# Substitutions in a minibinder against immunity protein 26

The target was immunity protein 26 of a polymorphic toxin system from Gammaproteobacteria.

Target sequence: MTKKKIDINIGDVFVIPLENGDCYSVGVVVEITPEALNSVLCGFYDVKLNSTNEYSYETIGNLISIQFVTPDLLKNGQWMIVGHSTPLNPNDFFDFDGIKKKRYIGVEIEGSAIIRKFLSAYHGLHHWNCYYKDDYFDGLLLNPRNKPSNIYLIEK

Starting binder sequence: FDVILRIMEDGTVTLDVIHDGELVNTVTIDVEGAKLKDSEGDEENGILILEYSNVIVIIVIDEDGEVTRTVIPIPEN

The two are predicted to dock like this:
């Protein structure tokens, strides 16, 4: 049984199907990081699309998170590549060159399922406090000001 | 399952396994005196393969979030 894997390239733009809705978020491949446990560095945007064919540069929104992620959903096509953009420079957001020189010591790699829940919660489609640490998703934001004002919380 | 991987200062890898929002397991993979050379993962099937200079470590996460480690020596010669 052989499953064909999709090639991932820097600047690839992909859509992420969100939980609990017929909608999608947008991500971009920032860097290919094989030395960081075969992860991929991706940027994620605050736009919510109603279909995979609504993507355009004018509707991509603002970058809200940059994370090392496991590439399994990109490689199997569940995070569907829909376009290509000018590559982001990760050094504009953090000291990526420094991390690379340290052979990625200290890097945290998020499972792609975590990212899907984070983006769903960002858009109110999942509760924000869904992890054992109530502020886990707060730590995924590039800037605390990116946190949406209307997040859904549950009492634990 | 949701997973979080970390590369630690001492060269070990930690794996957090999260099921339904709860941390159900945390595993440290430590190959004494060896540096990690390569890795391969399939989160969908709960498999992580770590290649060190002298061993291959196969990590399997079962349906209950339990982690099994198999260490395979790489023969010298």
């Amino acid at each position: 049984m052989t499953k064909k894997k999709i090639d991932i390239n820097i600047g690839d733009v992909f859509v992420i199907p969100l939980e609990n809705g017929d909608c999608y978020s947008v991500g971009v491949v920032v860097e290919i990081t094989p030395e960081a446990l075969n992860s991929v560095l991706c940027g994620f945007y605050d736009v919510k699309l109603n279909s995979t064919n609504e993507y355009s540069y004018e509707t991509i929104g603002n970058l809200i998170s940059i994370q090392f992620v496991t590439p399994d959903l990109l490689k199997n096509g569940q995070w569907m590549i829909v376009g290509h953009s000018t590559p982001l420079n990760p050094n504009d957001f953090f000291d990526f060159d420094g991390i690379k020189k340290k052979r990625y010591i200290g890097v945290e790699i998020e499972g792609s399922a975590i990212i899907r829940k984070f983006l769903s919660a960002y858009h109110g489609l999942h509760h924000w406090n869904c992890y054992y640490k109530d502020d886990y998703f707060d730590g995924l934001l590039l800037n605390p000001r990116n946190k949406p004002s209307n997040i859904y919380l549950i009492e634990k | 399952f949701d997973v979080i991987l970390r590369i630690m200062e001492d060269g070990t890898v930690t794996l957090d396994v999260i099921h339904d929002g709860e941390l159900v397991n945390t595993v440290t993979i430590d190959v004494e005196g060896a540096k990690l050379k390569d890795s391969e993962g399939d989160e969908e099937n709960g498999i992580l393969i770590l290649e060190y200079s002298n061993v291959i470590v196969i990590i399997v996460i079962d349906e209950d979030g339990e982690v099994t480690r198999t260490v395979i020596p790489i023969p010298e010669n």

Every structure and every effect on binding described here was computed rather than measured.

## Step 1: I7P

The thing to know about I7P is that it left the predicted interaction with the target about the same. In the binder's first strand, I7 had rested against target A36, L37, Y104 and I105, with backbone hydrogen bonds to G106 and V107. Proline kept only the L37 contact and the G106 bond, and binder L5 lost its side-chain packing, so these lost contacts appeared dispensable. The starting sequence remained the working design.

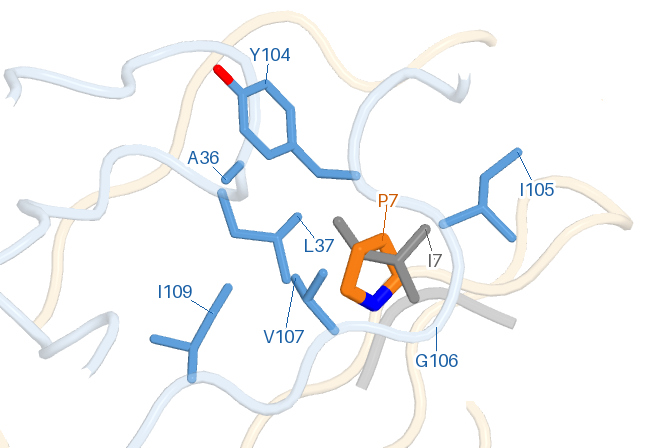
I7P is shown near target L37, Y104, G106 and V107, with the old side chain gray, the new one orange and target residues blue. Here and below, any dashes link polar atoms that lie close in one sampled model; some don't hold up in repeat predictions, and the text doesn't count them.

## Step 2: E40D

Seemingly, the E40D variant's predicted affinity matched that of the working design. In the binder's fourth strand, E40 had only grazed target N38, whereas the shorter aspartate formed a salt bridge with target K5. Such pairs often gain little, because both charges must give up some water to meet. The substitution was not kept.

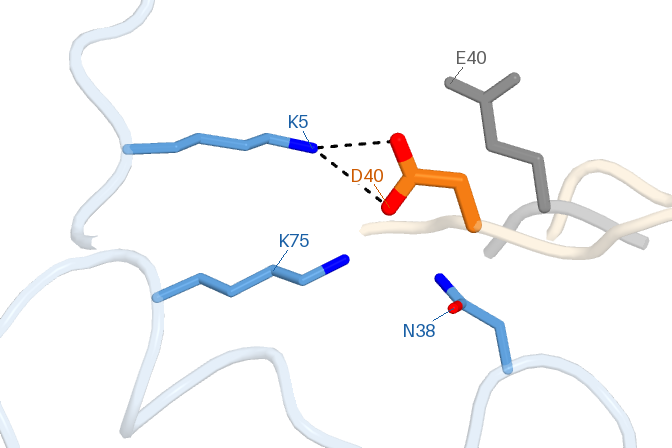
E40D is shown with target K5, N38 and K75.

## Step 3: I29V and S39Y

After I29V and S39Y, the binder was expected to bind much as before. Binder position 29 had no lasting contact with the target as either residue. Binder S39 had hydrogen-bonded to target L37 and N38; tyrosine gave up those bonds, stayed against L37 and reached target T70. New packing may have offset the lost polar contacts. Neither substitution was retained.

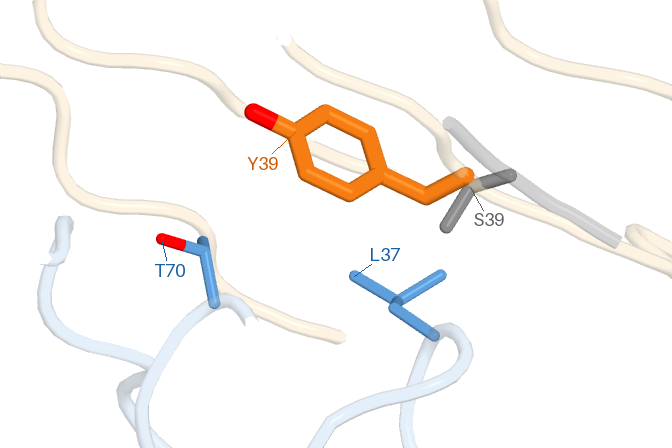
S39Y is shown with target L37 and T70, with the old binder superimposed on the new pose.

## Step 4: V13L

Against the target, V13L made for an essentially unchanged binder in the prediction. Valine and leucine both met target L37 from the binder's second strand, suggesting that either aliphatic residue suited this spot. Elsewhere, binder L5 lost contact with L37, and binder S39 lost its backbone hydrogen bond to target N38. Valine stayed.

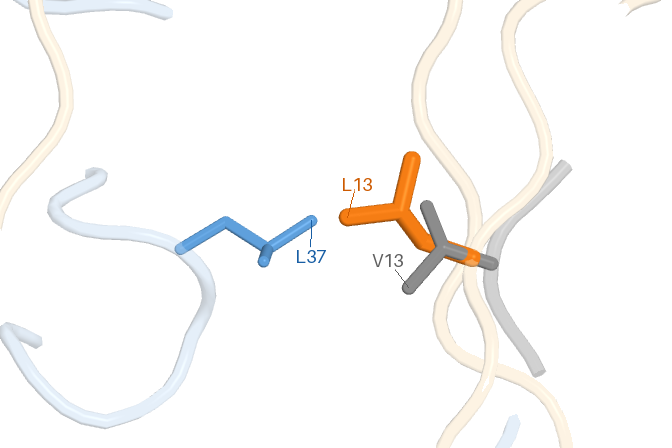
V13L is shown beside target L37.

## Step 5: R6W and G21I

R6W and G21I, when placed in the working design, shifted predicted binding sharply for the worse. Binder R6 had formed a salt bridge with target E108, and the loop residue G21 a backbone hydrogen bond with target Y132. The variant could not be placed reliably, so its contacts were unknown. Tryptophan removed a charge, and isoleucine may have strained a loop suited to glycine; either or both could have been responsible. The pair was rejected.

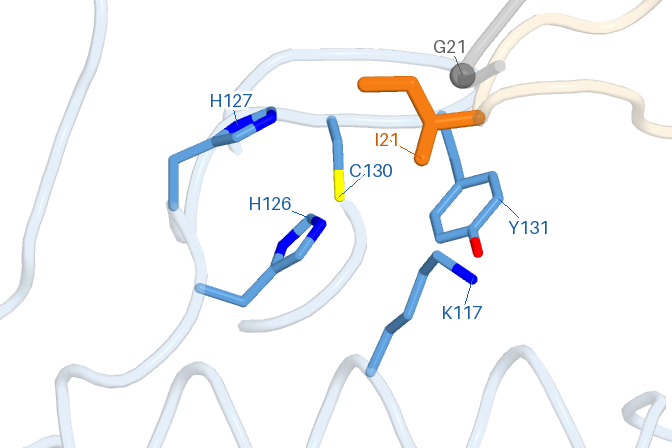
G21I is shown with target K117, H126, H127, C130 and Y131.

## Step 6: R6K and E40D

For the variant with R6K and E40D, the computed strength of binding persisted. Lysine still lay against target E108 but lacked arginine's salt bridge, while binder D40 again paired with target K5. Since E40D alone had been neutral, the bridge to E108 seemed inessential, although compensation was possible. The working design stayed as it was.

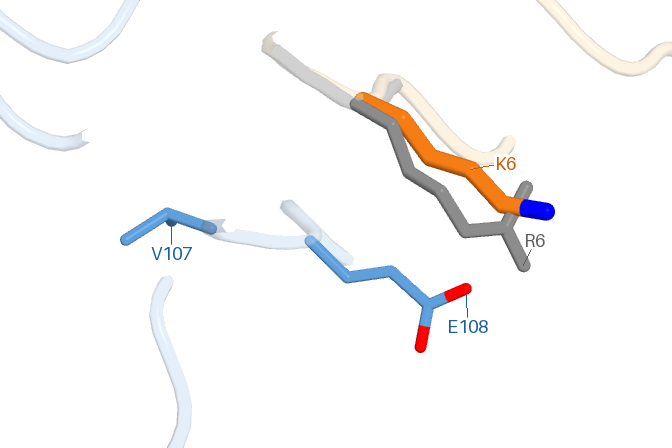
R6K is shown with target V107 and E108.

## Step 7: I4Y

The thing to know about I4Y is that it weakened the modelled interaction. From the binder's first strand, I4 had nestled among target E108, I114 and Y136. No dependable arrangement emerged for the variant, but a plausible reading was that a long, polar-tipped ring fitted poorly where a compact hydrophobic group had sat. Isoleucine was retained.

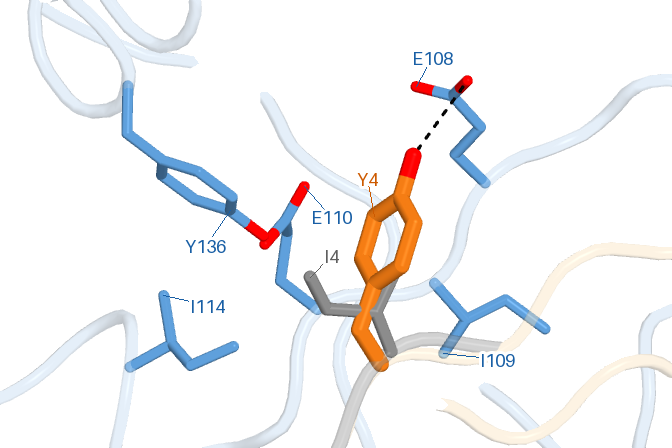
I4Y is shown among target residues including E108, I114 and Y136.

## Step 8: I7L

The I7L variant's predicted affinity, compared with that of the working design, seemed the same. Like proline, leucine kept the packing with target L37 and the backbone bond to G106 while shedding isoleucine's other contacts. Binder L5 again parted from L37. Position 7 thus appeared to tolerate several nonpolar shapes, and the substitution was set aside.

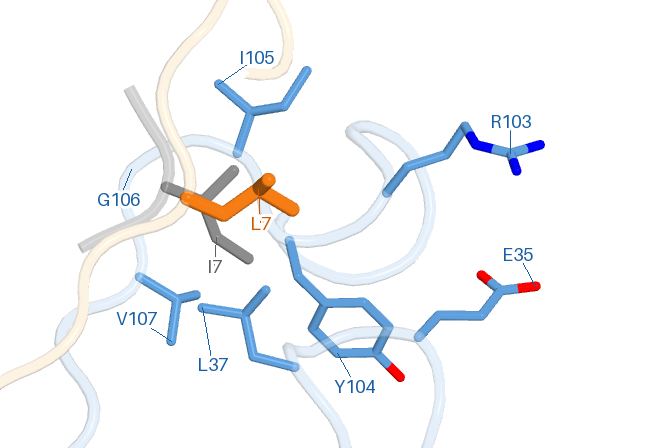
I7L is shown near target L37 and the stretch from R103 to V107.

## Step 9: L5F

After L5F, the binder likely bound as before, according to the prediction. Phenylalanine preserved leucine's packing against target L37 and I109 and its backbone hydrogen bond with I109, and also reached target T70. There was apparently room for a ring but little reward for it, and leucine stayed.

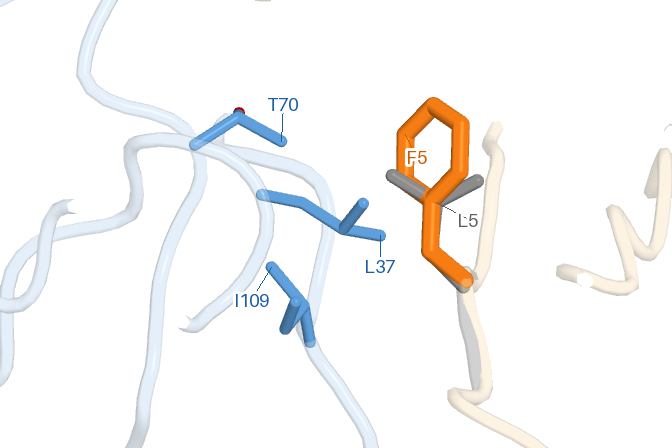
L5F is shown with target L37, T70 and I109.

## Step 10: L5E and I18L

Against the target, L5E and I18L made for a far worse predicted binder. Binder L5 had lain against target L37 and I109, and I18, in the second strand, against target Y131 and Y132. The variant's position on the target was uncertain. A charge beside hydrophobic residues was the likelier cause on chemical grounds, but neither substitution was tested alone. Both were dropped.

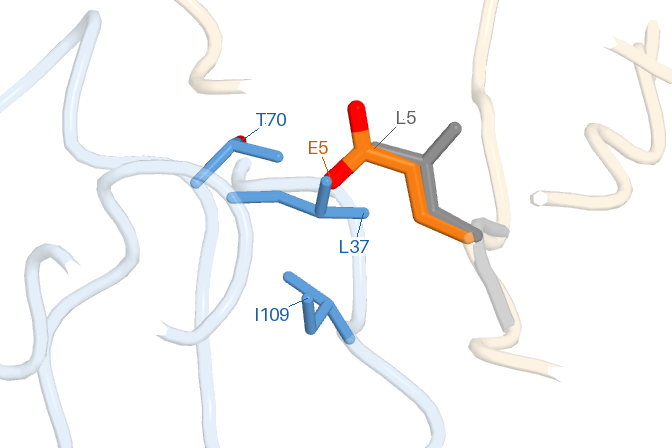
L5E is shown with target L37, T70 and I109.

## Step 11: F1M

F1M, when placed in the working design, favorably shifted computed binding. At the binder's N-terminus, phenylalanine and methionine each only brushed target A113, and binder D2 lost its packing on that residue. The contacts did not explain the gain. F1M was carried forward into the working design.

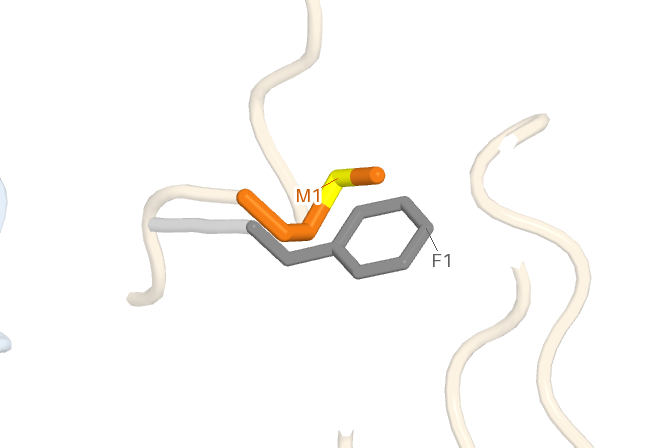
F1M is shown with no target residue near enough to be drawn.

## Step 12: D2M and M8F

For the variant with D2M and M8F, the predicted strength of binding shrank. Binder D2 had made a salt bridge with target K117 and a hydrogen bond to Y131; methionine offered only packing, against target A113, I114, K117 and Y131. Farther along the strand, position 8 scarcely met target I105 as either residue, and binder I7 lost contact with target Y104, I105 and V107. Losing aspartate's polar bonds may have mattered, though M8F could have contributed. Neither was kept.

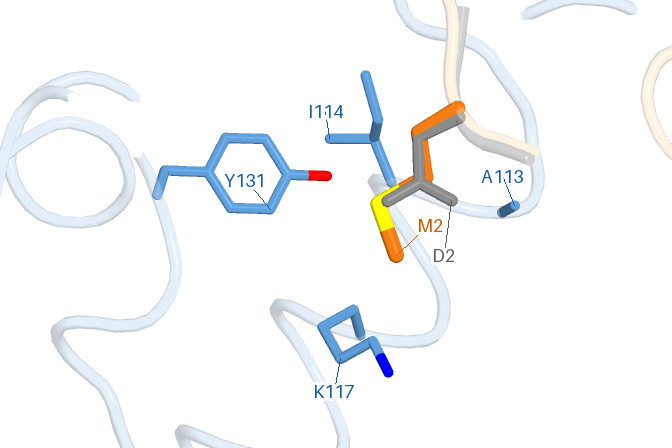
D2M is shown with target A113, I114, K117 and Y131.

## Step 13: G41Y

Seemingly, the G41Y variant's modelled affinity was far higher than that of the working design. In the binder's fourth strand, glycine had only skimmed target D72, whereas tyrosine leaned on target T70. Binder E43 also gained packing with target S112 and A113. These additions may have outweighed the approach of binder D42 to the like-charged target D72 and the contacts lost by binder I7 and L36. Tyrosine also favors strands more than glycine does, which might have helped. G41Y joined F1M in the working design.

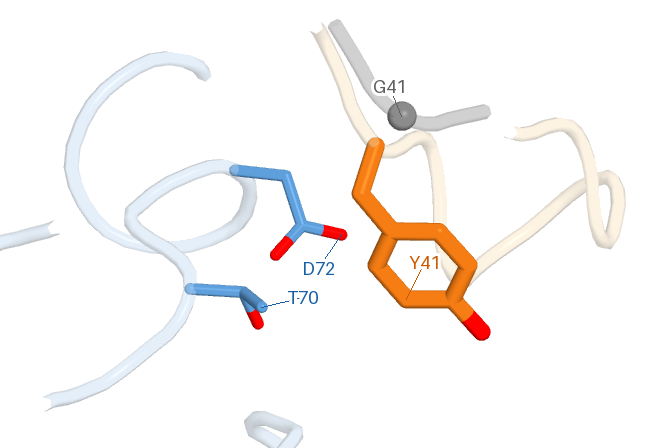
G41Y is shown with target T70 and D72.

## Step 14: R6P

After R6P, the binder was expected to bind much more loosely. Arginine's packing and salt bridge with target E108 gave way to glancing contact with V107 and E108, and gains at binder D2 and I7 did not compensate. Lysine had been tolerated without the bridge, so lost packing or proline's rigid backbone, which lacks an amide hydrogen and suits strands poorly, seemed the better explanation. Arginine stayed.

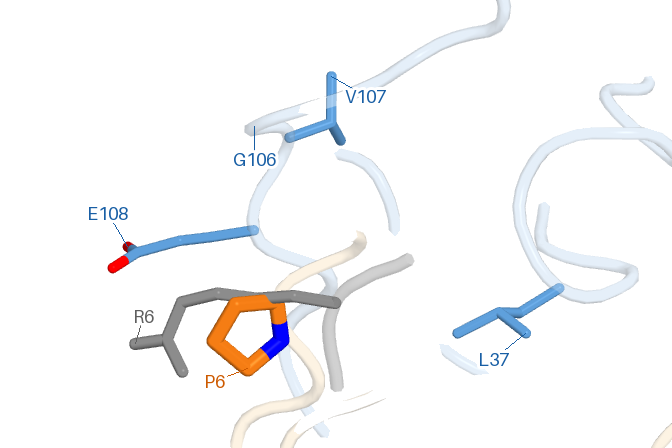
R6P is shown with target L37, G106, V107 and E108.

## Step 15: M1Y and Y41P

Against the target, M1Y and Y41P made for a much poorer binder in the prediction. Binder position 1 lost its faint contact with target A113. Proline at 41 still met target T70 and added P71, but binder E43 no longer packed against target S112. Touching T70 was evidently no guarantee of success. Proline may have disturbed the fourth strand, yet position 1 had mattered before, so the blame could not be divided. Both substitutions were discarded.

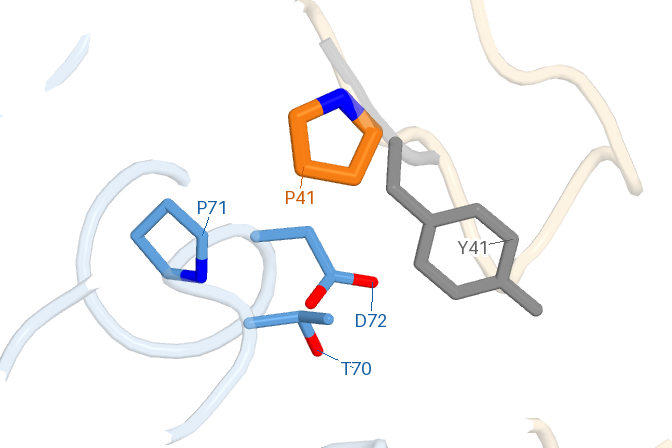
Y41P is shown with target T70, P71 and D72.

## Step 16: I7P and L36Y

I7P and L36Y, when placed in the working design, shifted predicted binding for the better. Proline kept the contacts with target L37 and G106 and added packing against Y104 and V107. In a binder loop, Y36 settled against target L37, which leucine had only grazed. Meanwhile, binder E9 and S39 lost their packing on target I105 and L37, respectively. I7P had been neutral earlier, but in a different background, so the gain could not be assigned to L36Y alone. Both were carried forward.

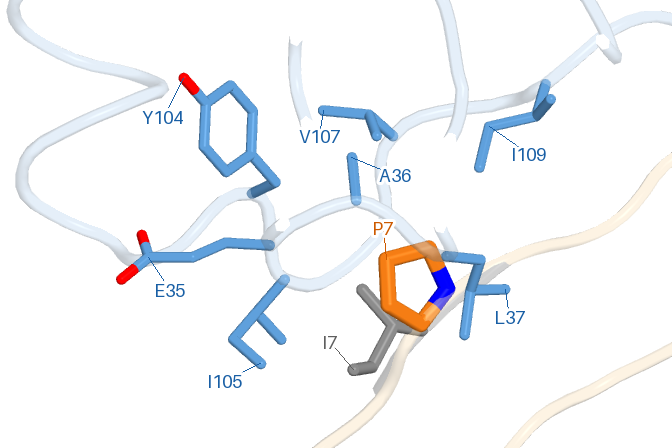
I7P is shown among target residues including L37, Y104 and V107.

## The resulting design

The best design of the series combined F1M, I7P, L36Y and G41Y. It was predicted to bind far better than the start, with a confidently modelled interface.

Final binder sequence: MDVILRPMEDGTVTLDVIHDGELVNTVTIDVEGAKYKDSEYDEENGILILEYSNVIVIIVIDEDGEVTRTVIPIPEN

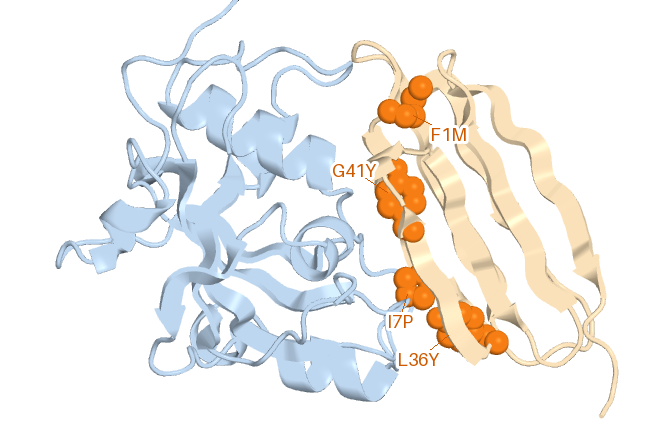
The whole final complex is shown with the target pale blue, the binder pale orange and side chains that differ from the start as orange spheres.

## What the predictions favored

The predictions favored a first strand whose backbone paired with the target, joining binder positions 3, 5 and 7 to target G111, I109 and G106. Along it, the best design had aspartate at 2 for target K117 and Y131, a compact hydrophobic residue at 4 for I114 and Y136, and a long basic residue at 6 beside E108. Binder positions 5, 7 and 13 each accepted more than one nonpolar side chain, while binder I18, G21 and L23 met target Y132.

The clearest gain came from tyrosine at binder position 41, against target T70. Methionine at 1 helped for reasons the contacts did not reveal, and binder P7 with Y36 helped as a pair around target L37.

The predictions argued against tyrosine at 4 and proline at 6, even though proline was accepted next door at 7. They also disfavored R6W with G21I, L5E with I18L, D2M with M8F, and M1Y with Y41P, with those warnings applying to the pairs as tested.